Substitutions in a minibinder against a KEOPS Pcc1-like subunit

The target is the Pcc1-like subunit of the KEOPS complex from Methanobacteriales: MKPQRIQGEFQIQLEDEKTAHIIWKAIKPEIENSPSTRSKMKMKREDKIIILKIESKDSTAFRAAMNSTLRWIKLAYDIIKLAKGDKLWNFQKTSNTN

The starting binder has 67 residues: STVNVFEPEVPLGGLLIIIRFELEPPEDDDDDDTYTLTPEVDEEENTVTLTFTDSDGNELVLPVDLN

A model of the two together, with the target as the first chain:
């Protein structure tokens, strides 16, 4: 009738290990301190890959945990990308000079 | 059981997301795994809809929406 348990693994490959470490560190507290009893989440990092595992007893809880966490990871990535993109703006006070 | 490795077509600013799912059927003590994953990418809406089909033909739909 309905799924009784859903476990998903998301392997998010970043461009380098440093980027993956930063994102992992930013998101890990949210994973470890989640008060939810409907979903269990584990996250680890191997090299440049973040491995997120989500286990839920129903699809509604799974979808909520999945989208929330992936959105956090995307946010962290966008912030890192902005910081890296600032190489074009390393000298923001002289942006028209170079 | 088929754990599908899904190449992410999800626009996450260059992120590559590989998705594997393991669906555990109720009361199954063994690793019984006759599930199929069908990803449906909507490039216009920047979503991926993950449809799981079990051996009985039941479907579970999980939308991934990062907008």

The site has two parts. Binder strand 3 pairs backbone to backbone with a target strand from R5 to Q13, while binder strand 6 and the following loop lie against a helical surface that includes target F62, R63, M66, N67 and L70. All structures and binding outcomes here are computed, not measured. Each candidate is made from the reference, the best design so far, and compared with it. Substitutions are always in the binder.

1. Following I17Y and L66S, the binder is predicted to bind less tightly. In the reference, binder I17 rests against target I12, and binder L66 against target L70. The candidate has no reliable modelled placement. Tyrosine may crowd the first contact and serine may be too small and polar for the second, but their effects cannot be separated. The starting design remains the reference.

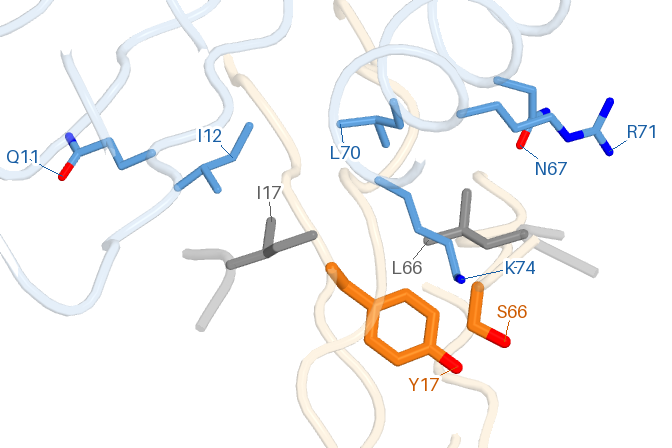
I17Y and L66S overlaid on the earlier pose, with old side chains gray, new ones orange, and target Q11, I12, N67, L70, R71 and K74 blue. Here and below, any dashes link polar atoms that lie close in one sampled model; only those that persist from model to model count as bonds in the text.

2. Against the reference, L16D with I18R likely wins on binding. Both positions keep their backbone hydrogen bonds, to target Q13 and Q11 respectively, and binder F21 loses contact with target G8. These contacts do not explain the gain, although polar side chains may suit the neighbouring glutamines better than hydrophobic ones. Both substitutions are carried forward.

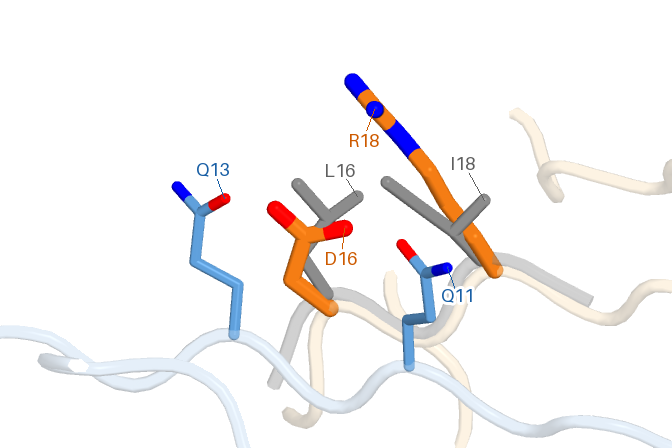
L16D and I18R beside target Q11 and Q13.

3. If D65L is engineered into the binder, the target is expected to find it an essentially unchanged partner. Binder D65 makes backbone hydrogen bonds to target N67 and R71 and a salt bridge with that arginine, whereas leucine only grazes both. The tie suggests that these polar links add little net benefit, perhaps because water competes for them. The reference keeps D65.

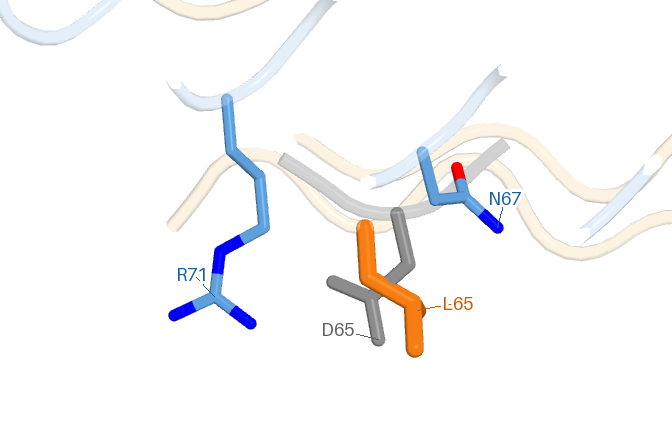
D65L beside target N67 and R71.

4. The P25V variant shows much better predicted binding. Proline, in binder strand 3, scarcely reaches target P3 and Q4. Valine sits against target M1 and P3, and binder P26 regains contact with target Q4. Valine favors an extended backbone and restores the amide hydrogen that proline lacks, so a more regular strand may contribute alongside the packing. This becomes the reference.

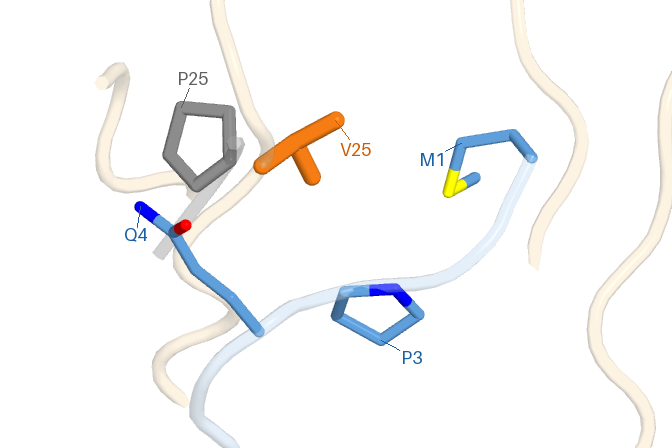
P25V with target M1, P3 and Q4.

5. Following L62N and L66K, the binder is predicted to bind far less tightly. In the reference, binder L62 contacts target F62 and R63, and binder L66 contacts target L70 and K74. No dependable complex emerges for the candidate. Asparagine plausibly spoils a hydrophobic contact, and lysine may be repelled by target K74. Neither is kept.

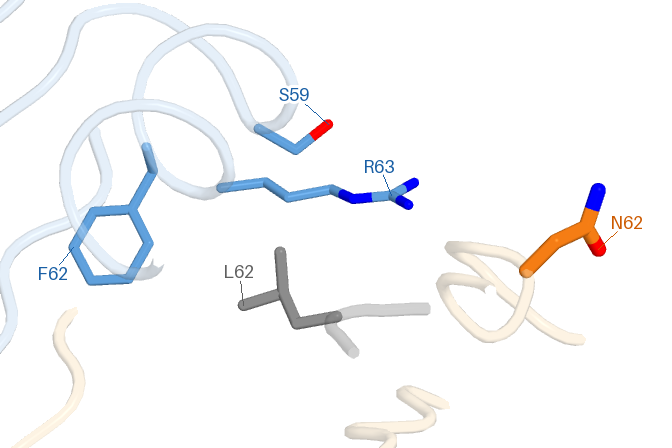
L62N overlaid on the earlier pose, with target S59, F62 and R63.

6. Against the reference, D16L with R18I likely loses on binding by a wide margin. This restores two starting residues. The backbone bonds to target Q13 and Q11 survive, but position 16 stops packing against Q13, while binder I17 gains contact with target F10. The result agrees with candidate 2, and D16 and R18 stay.

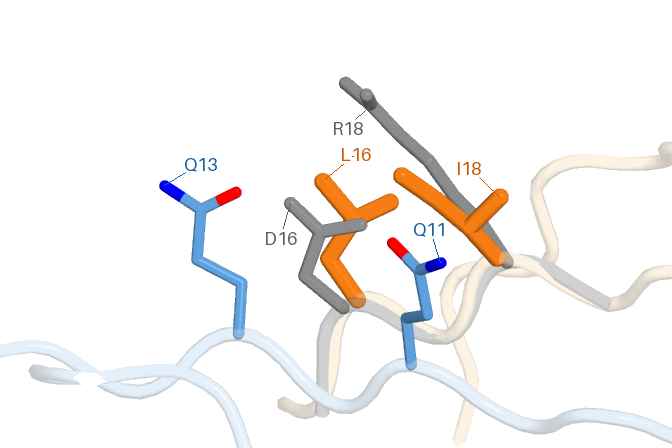
D16L and R18I beside target Q11 and Q13.

7. If R18L is introduced, the target is expected to find the binder a far looser partner. The backbone bond to target Q11 persists and binder I17 gains target F10. However, binder G13 loses its hydrogen bond to target K74, and binder D16 and N58 lose packing against target Q13 and M1, respectively. This single substitution shows that the side chain at 18 matters in the model, possibly through the way the strand sits. R18 is retained.

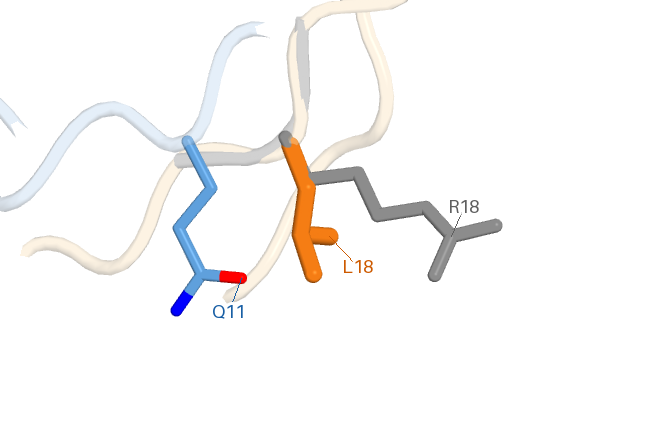
R18L beside target Q11.

8. The D54F variant shows much poorer predicted binding. Binder D54, in strand 5, only brushes target M1, and the candidate cannot be placed with confidence. So faint a contact does not explain the loss; the bulky ring may instead disturb the binder's own structure. The reference stands.

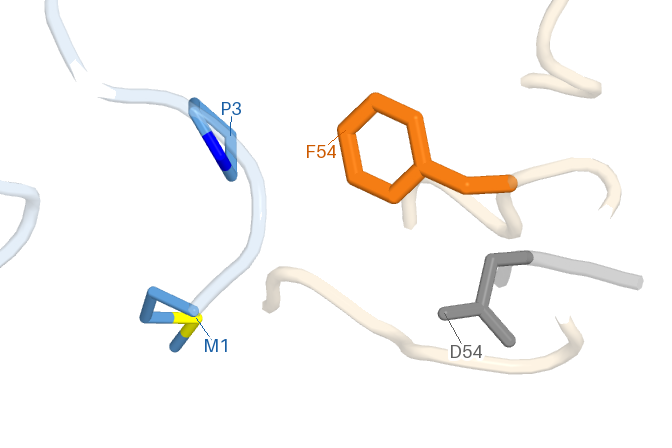
D54F with target M1 and P3.

9. Following N4F, the binder is predicted to bind more tightly. Position 4, in binder strand 1, has no lasting contact with the target as either residue, and elsewhere binder V25 loses its packing against target M1. The contacts offer no explanation, though an effect on the binder's fold is possible. F4 is carried forward.

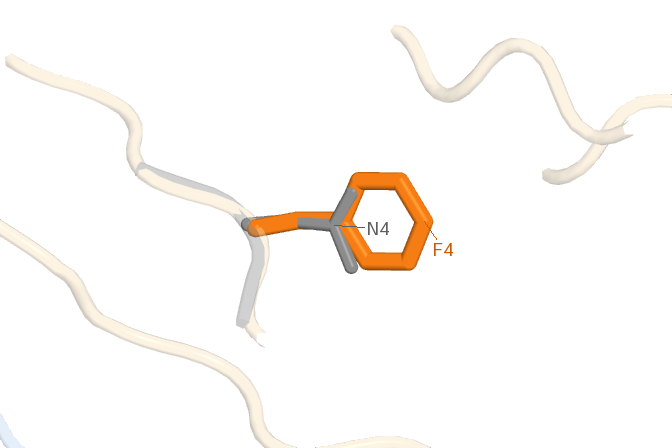
N4F, with no target residue close enough to draw.

10. Against the reference, E45N with L50F likely wins on binding. Neither position, in a loop and strand 5 respectively, steadily touches the target before or after. Elsewhere, binder L15, I17 and L66 gain contacts with target I12, F10 and R71, respectively, while L15 leaves target K74 and binder D16 loses its bond and packing with target Q13. The benefit seems indirect and cannot be assigned to either substitution. Both enter the reference.

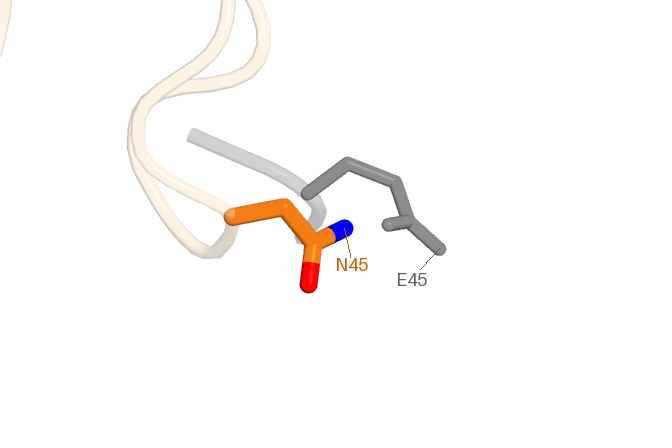
E45N, with no target residue near enough to show.

11. If E59V and L62N are engineered in, the target is expected to find the binder a much looser partner. In the reference's strand 6, E59 hardly meets target M1, while L62 lies against target F62. The candidate yields no trustworthy pose and is dropped. Both candidates containing L62N fare badly, which points to a need for hydrophobic packing there, although neither tests it alone.

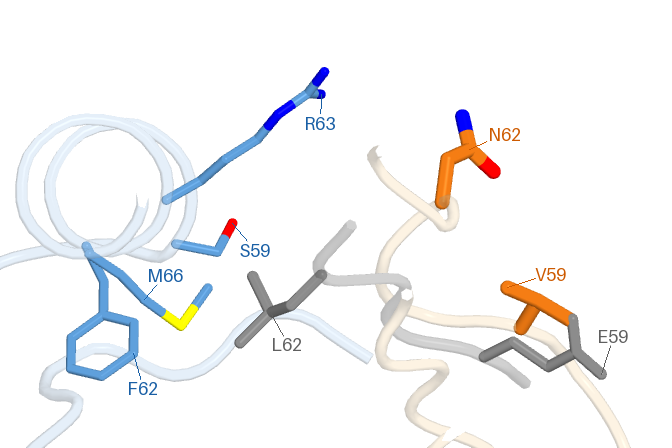
L62N and E59V overlaid on the earlier pose, with target S59, F62, R63 and M66.

12. The E40D variant shows about the same predicted binding. The substitution shortens a side chain in binder strand 4 while preserving its charge, and neither form keeps a contact with the target. It is not adopted.

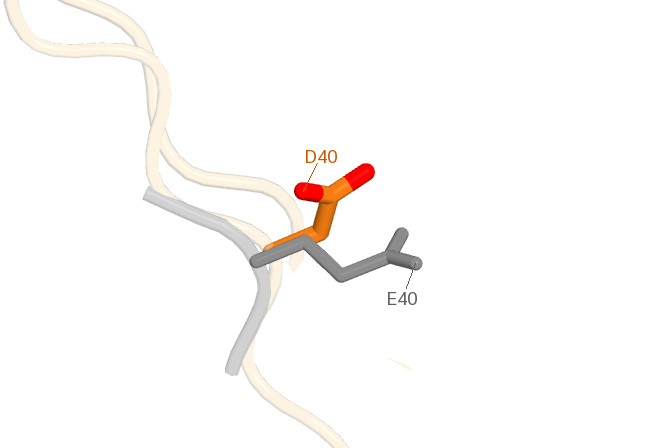
E40D, with no target residue within drawing range.

13. Following E9T and V61I, the binder is predicted to bind about as tightly as the reference. Neither position engages the target steadily in either form. Binder D16 recovers its bond and packing with target Q13, and binder F21 meets target F10, while binder L15 loses target I12. These shifts bring no clear advantage, and the reference stays.

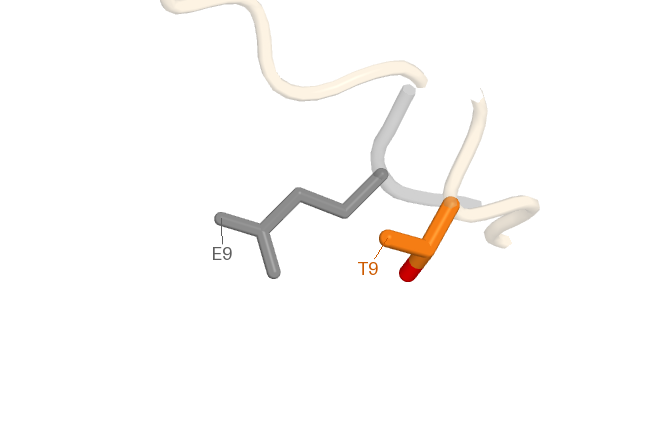
Binder E9T, with no target residue close enough to draw.

14. Against the reference, L15M with R18I likely ties on binding. Binder L15 contacts target I12 and Y77; the longer, flexible methionine also reaches target L14, I73 and K74. Position 18 keeps its backbone bond to target Q11, and binder G14 gains one to target Y77. Given candidates 6 and 7, the added packing may offset a cost of losing arginine, but neither substitution is isolated. Neither is kept.

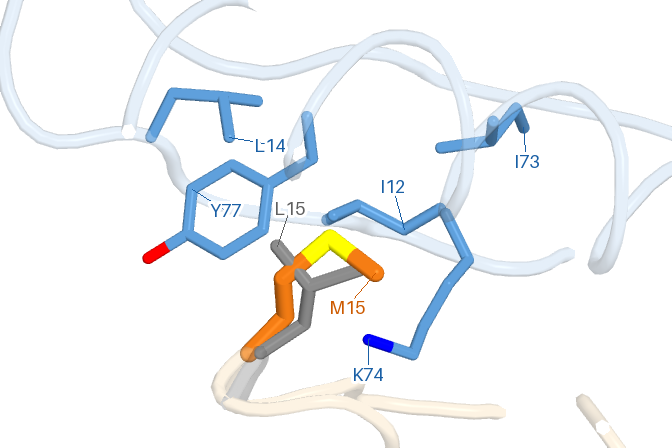
L15M among target I12, L14, I73, K74 and Y77.

15. If D29T is introduced, the target is expected to find the binder much the same partner. This loop aspartate only skims target M1, and threonine makes no persistent contact, so there is apparently little to lose. D29 remains.

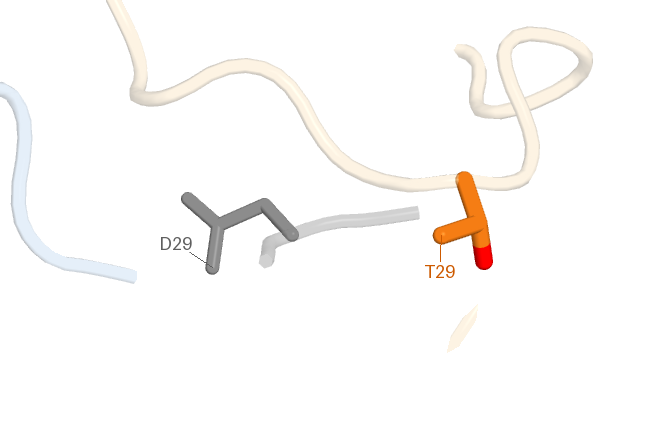
D29T, with the old binder overlaid on the new pose and no target residue near enough to show.

16. The variant with E40D and P63E shows essentially unchanged predicted binding. Position 40 again has no steady target contact. Glutamate at 63 gives up proline's packing against target R63 and forms no salt bridge with it, but the backbone bond to target N67 survives. Binder P26 and V64 gain contacts with target Q4 and L70, respectively, which may compensate. The reference is retained.

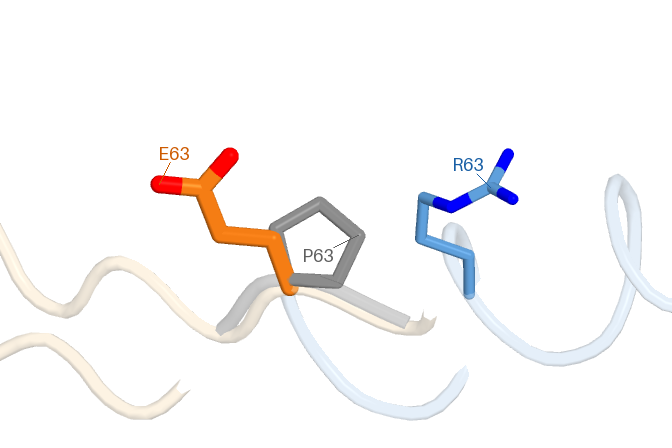
P63E beside target R63.

17. Following L15R and D54N, the binder is predicted to bind far less tightly. In the reference, binder L15 nestles against target I12 and Y77, and binder D54 grazes target M1. The candidate's placement is uncertain. A positive charge may be unwelcome in this hydrophobic patch near target K74, but candidate 8 shows that position 54 is also sensitive. Both substitutions are discarded.

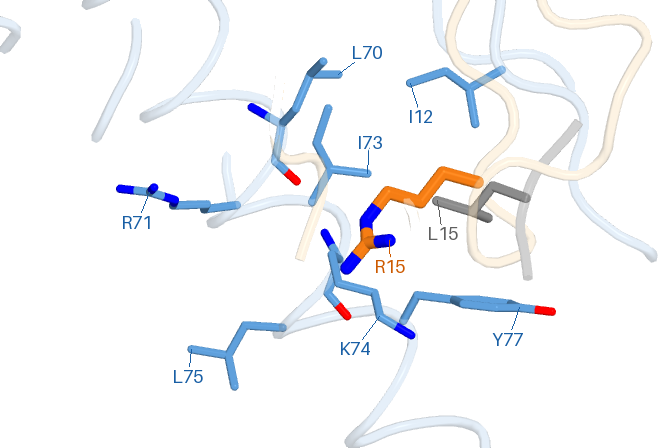
L15R overlaid on the earlier pose, with target I12, L70, R71, I73, K74, L75 and Y77.

18. Against the reference, N58E likely ties on binding. Either side chain in binder strand 6 makes only glancing contact with target M1, and binder P26 picks up target Q4. The added charge seems to find no partner at this edge of the site. N58 stays.

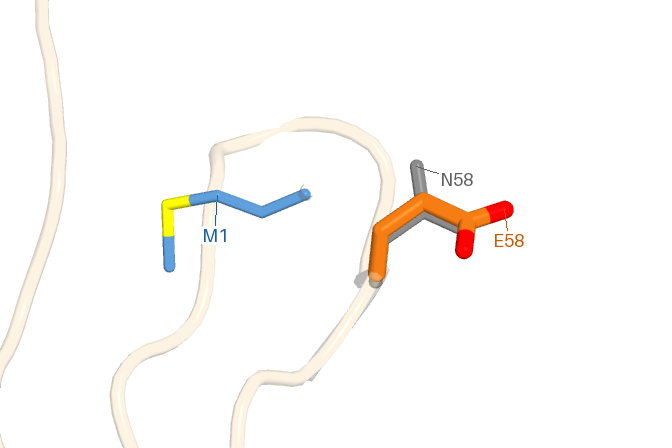
N58E beside target M1.

19. If N46D is engineered in, the target is expected to find the binder a roughly unchanged partner. Position 46, in strand 5, scarcely reaches target K74 as either residue, and binder P26 again gains target Q4. Aspartate complements lysine in charge, but no salt bridge appears, so proximity alone seems insufficient. The substitution is not kept.

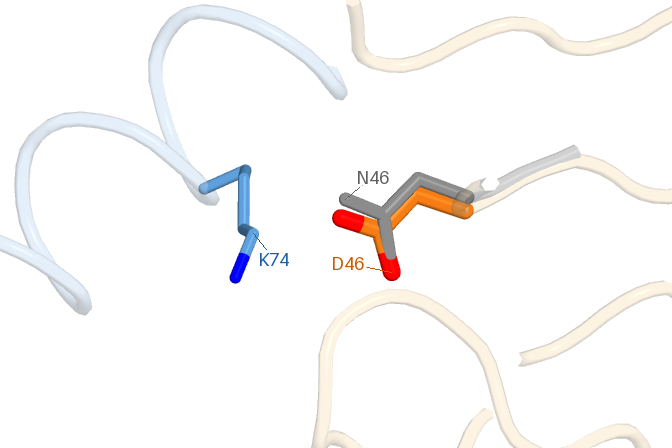
N46D beside target K74.

The best design overall is candidate 10, which carries N4F, L16D, I18R, P25V, E45N and L50F. It is predicted to bind far better than the start, and its interface is modelled with confidence.

Its sequence is: STVFVFEPEVPLGGLDIRIRFELEVPEDDDDDDTYTLTPEVDEENNTVTFTFTDSDGNELVLPVDLN

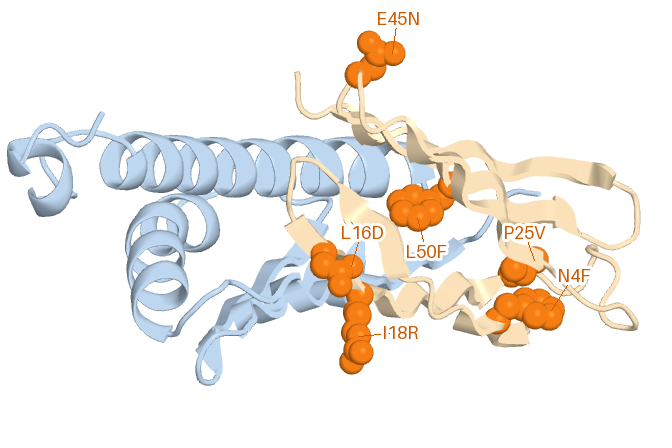
The whole final complex, with the target pale blue, the binder pale orange, and side chains that differ from the start as orange spheres.

For this target, the predictions favor a paired strand backed by hydrophobic packing. Binder R18, R20, E22 and E24 make backbone bonds with target Q11, E9, Q7 and Q4/R5, respectively. Along the same strand, nonpolar L15, I17, I19 and F21 cover target Y77, I12, F10 and F62. Valine is strongly preferred to proline at binder position 25. Arginine is strongly preferred to leucine at 18, and does well together with aspartate at 16.

On the helical surface, the favored design keeps hydrophobic binder L62, V64 and L66 against target F62, M66 and L70, whereas the salt bridge from binder position 65 appears dispensable. Away from direct contact, the predictions favor binder F4 and the pair N45 and F50.

The changes to avoid are R18L and D54F and, less certainly because they come only in pairs, tyrosine at binder position 17 and polar or charged residues at 15, 62 and 66. Adjusting charge at the rim, at binder positions 29, 46 or 58, brings no predicted gain.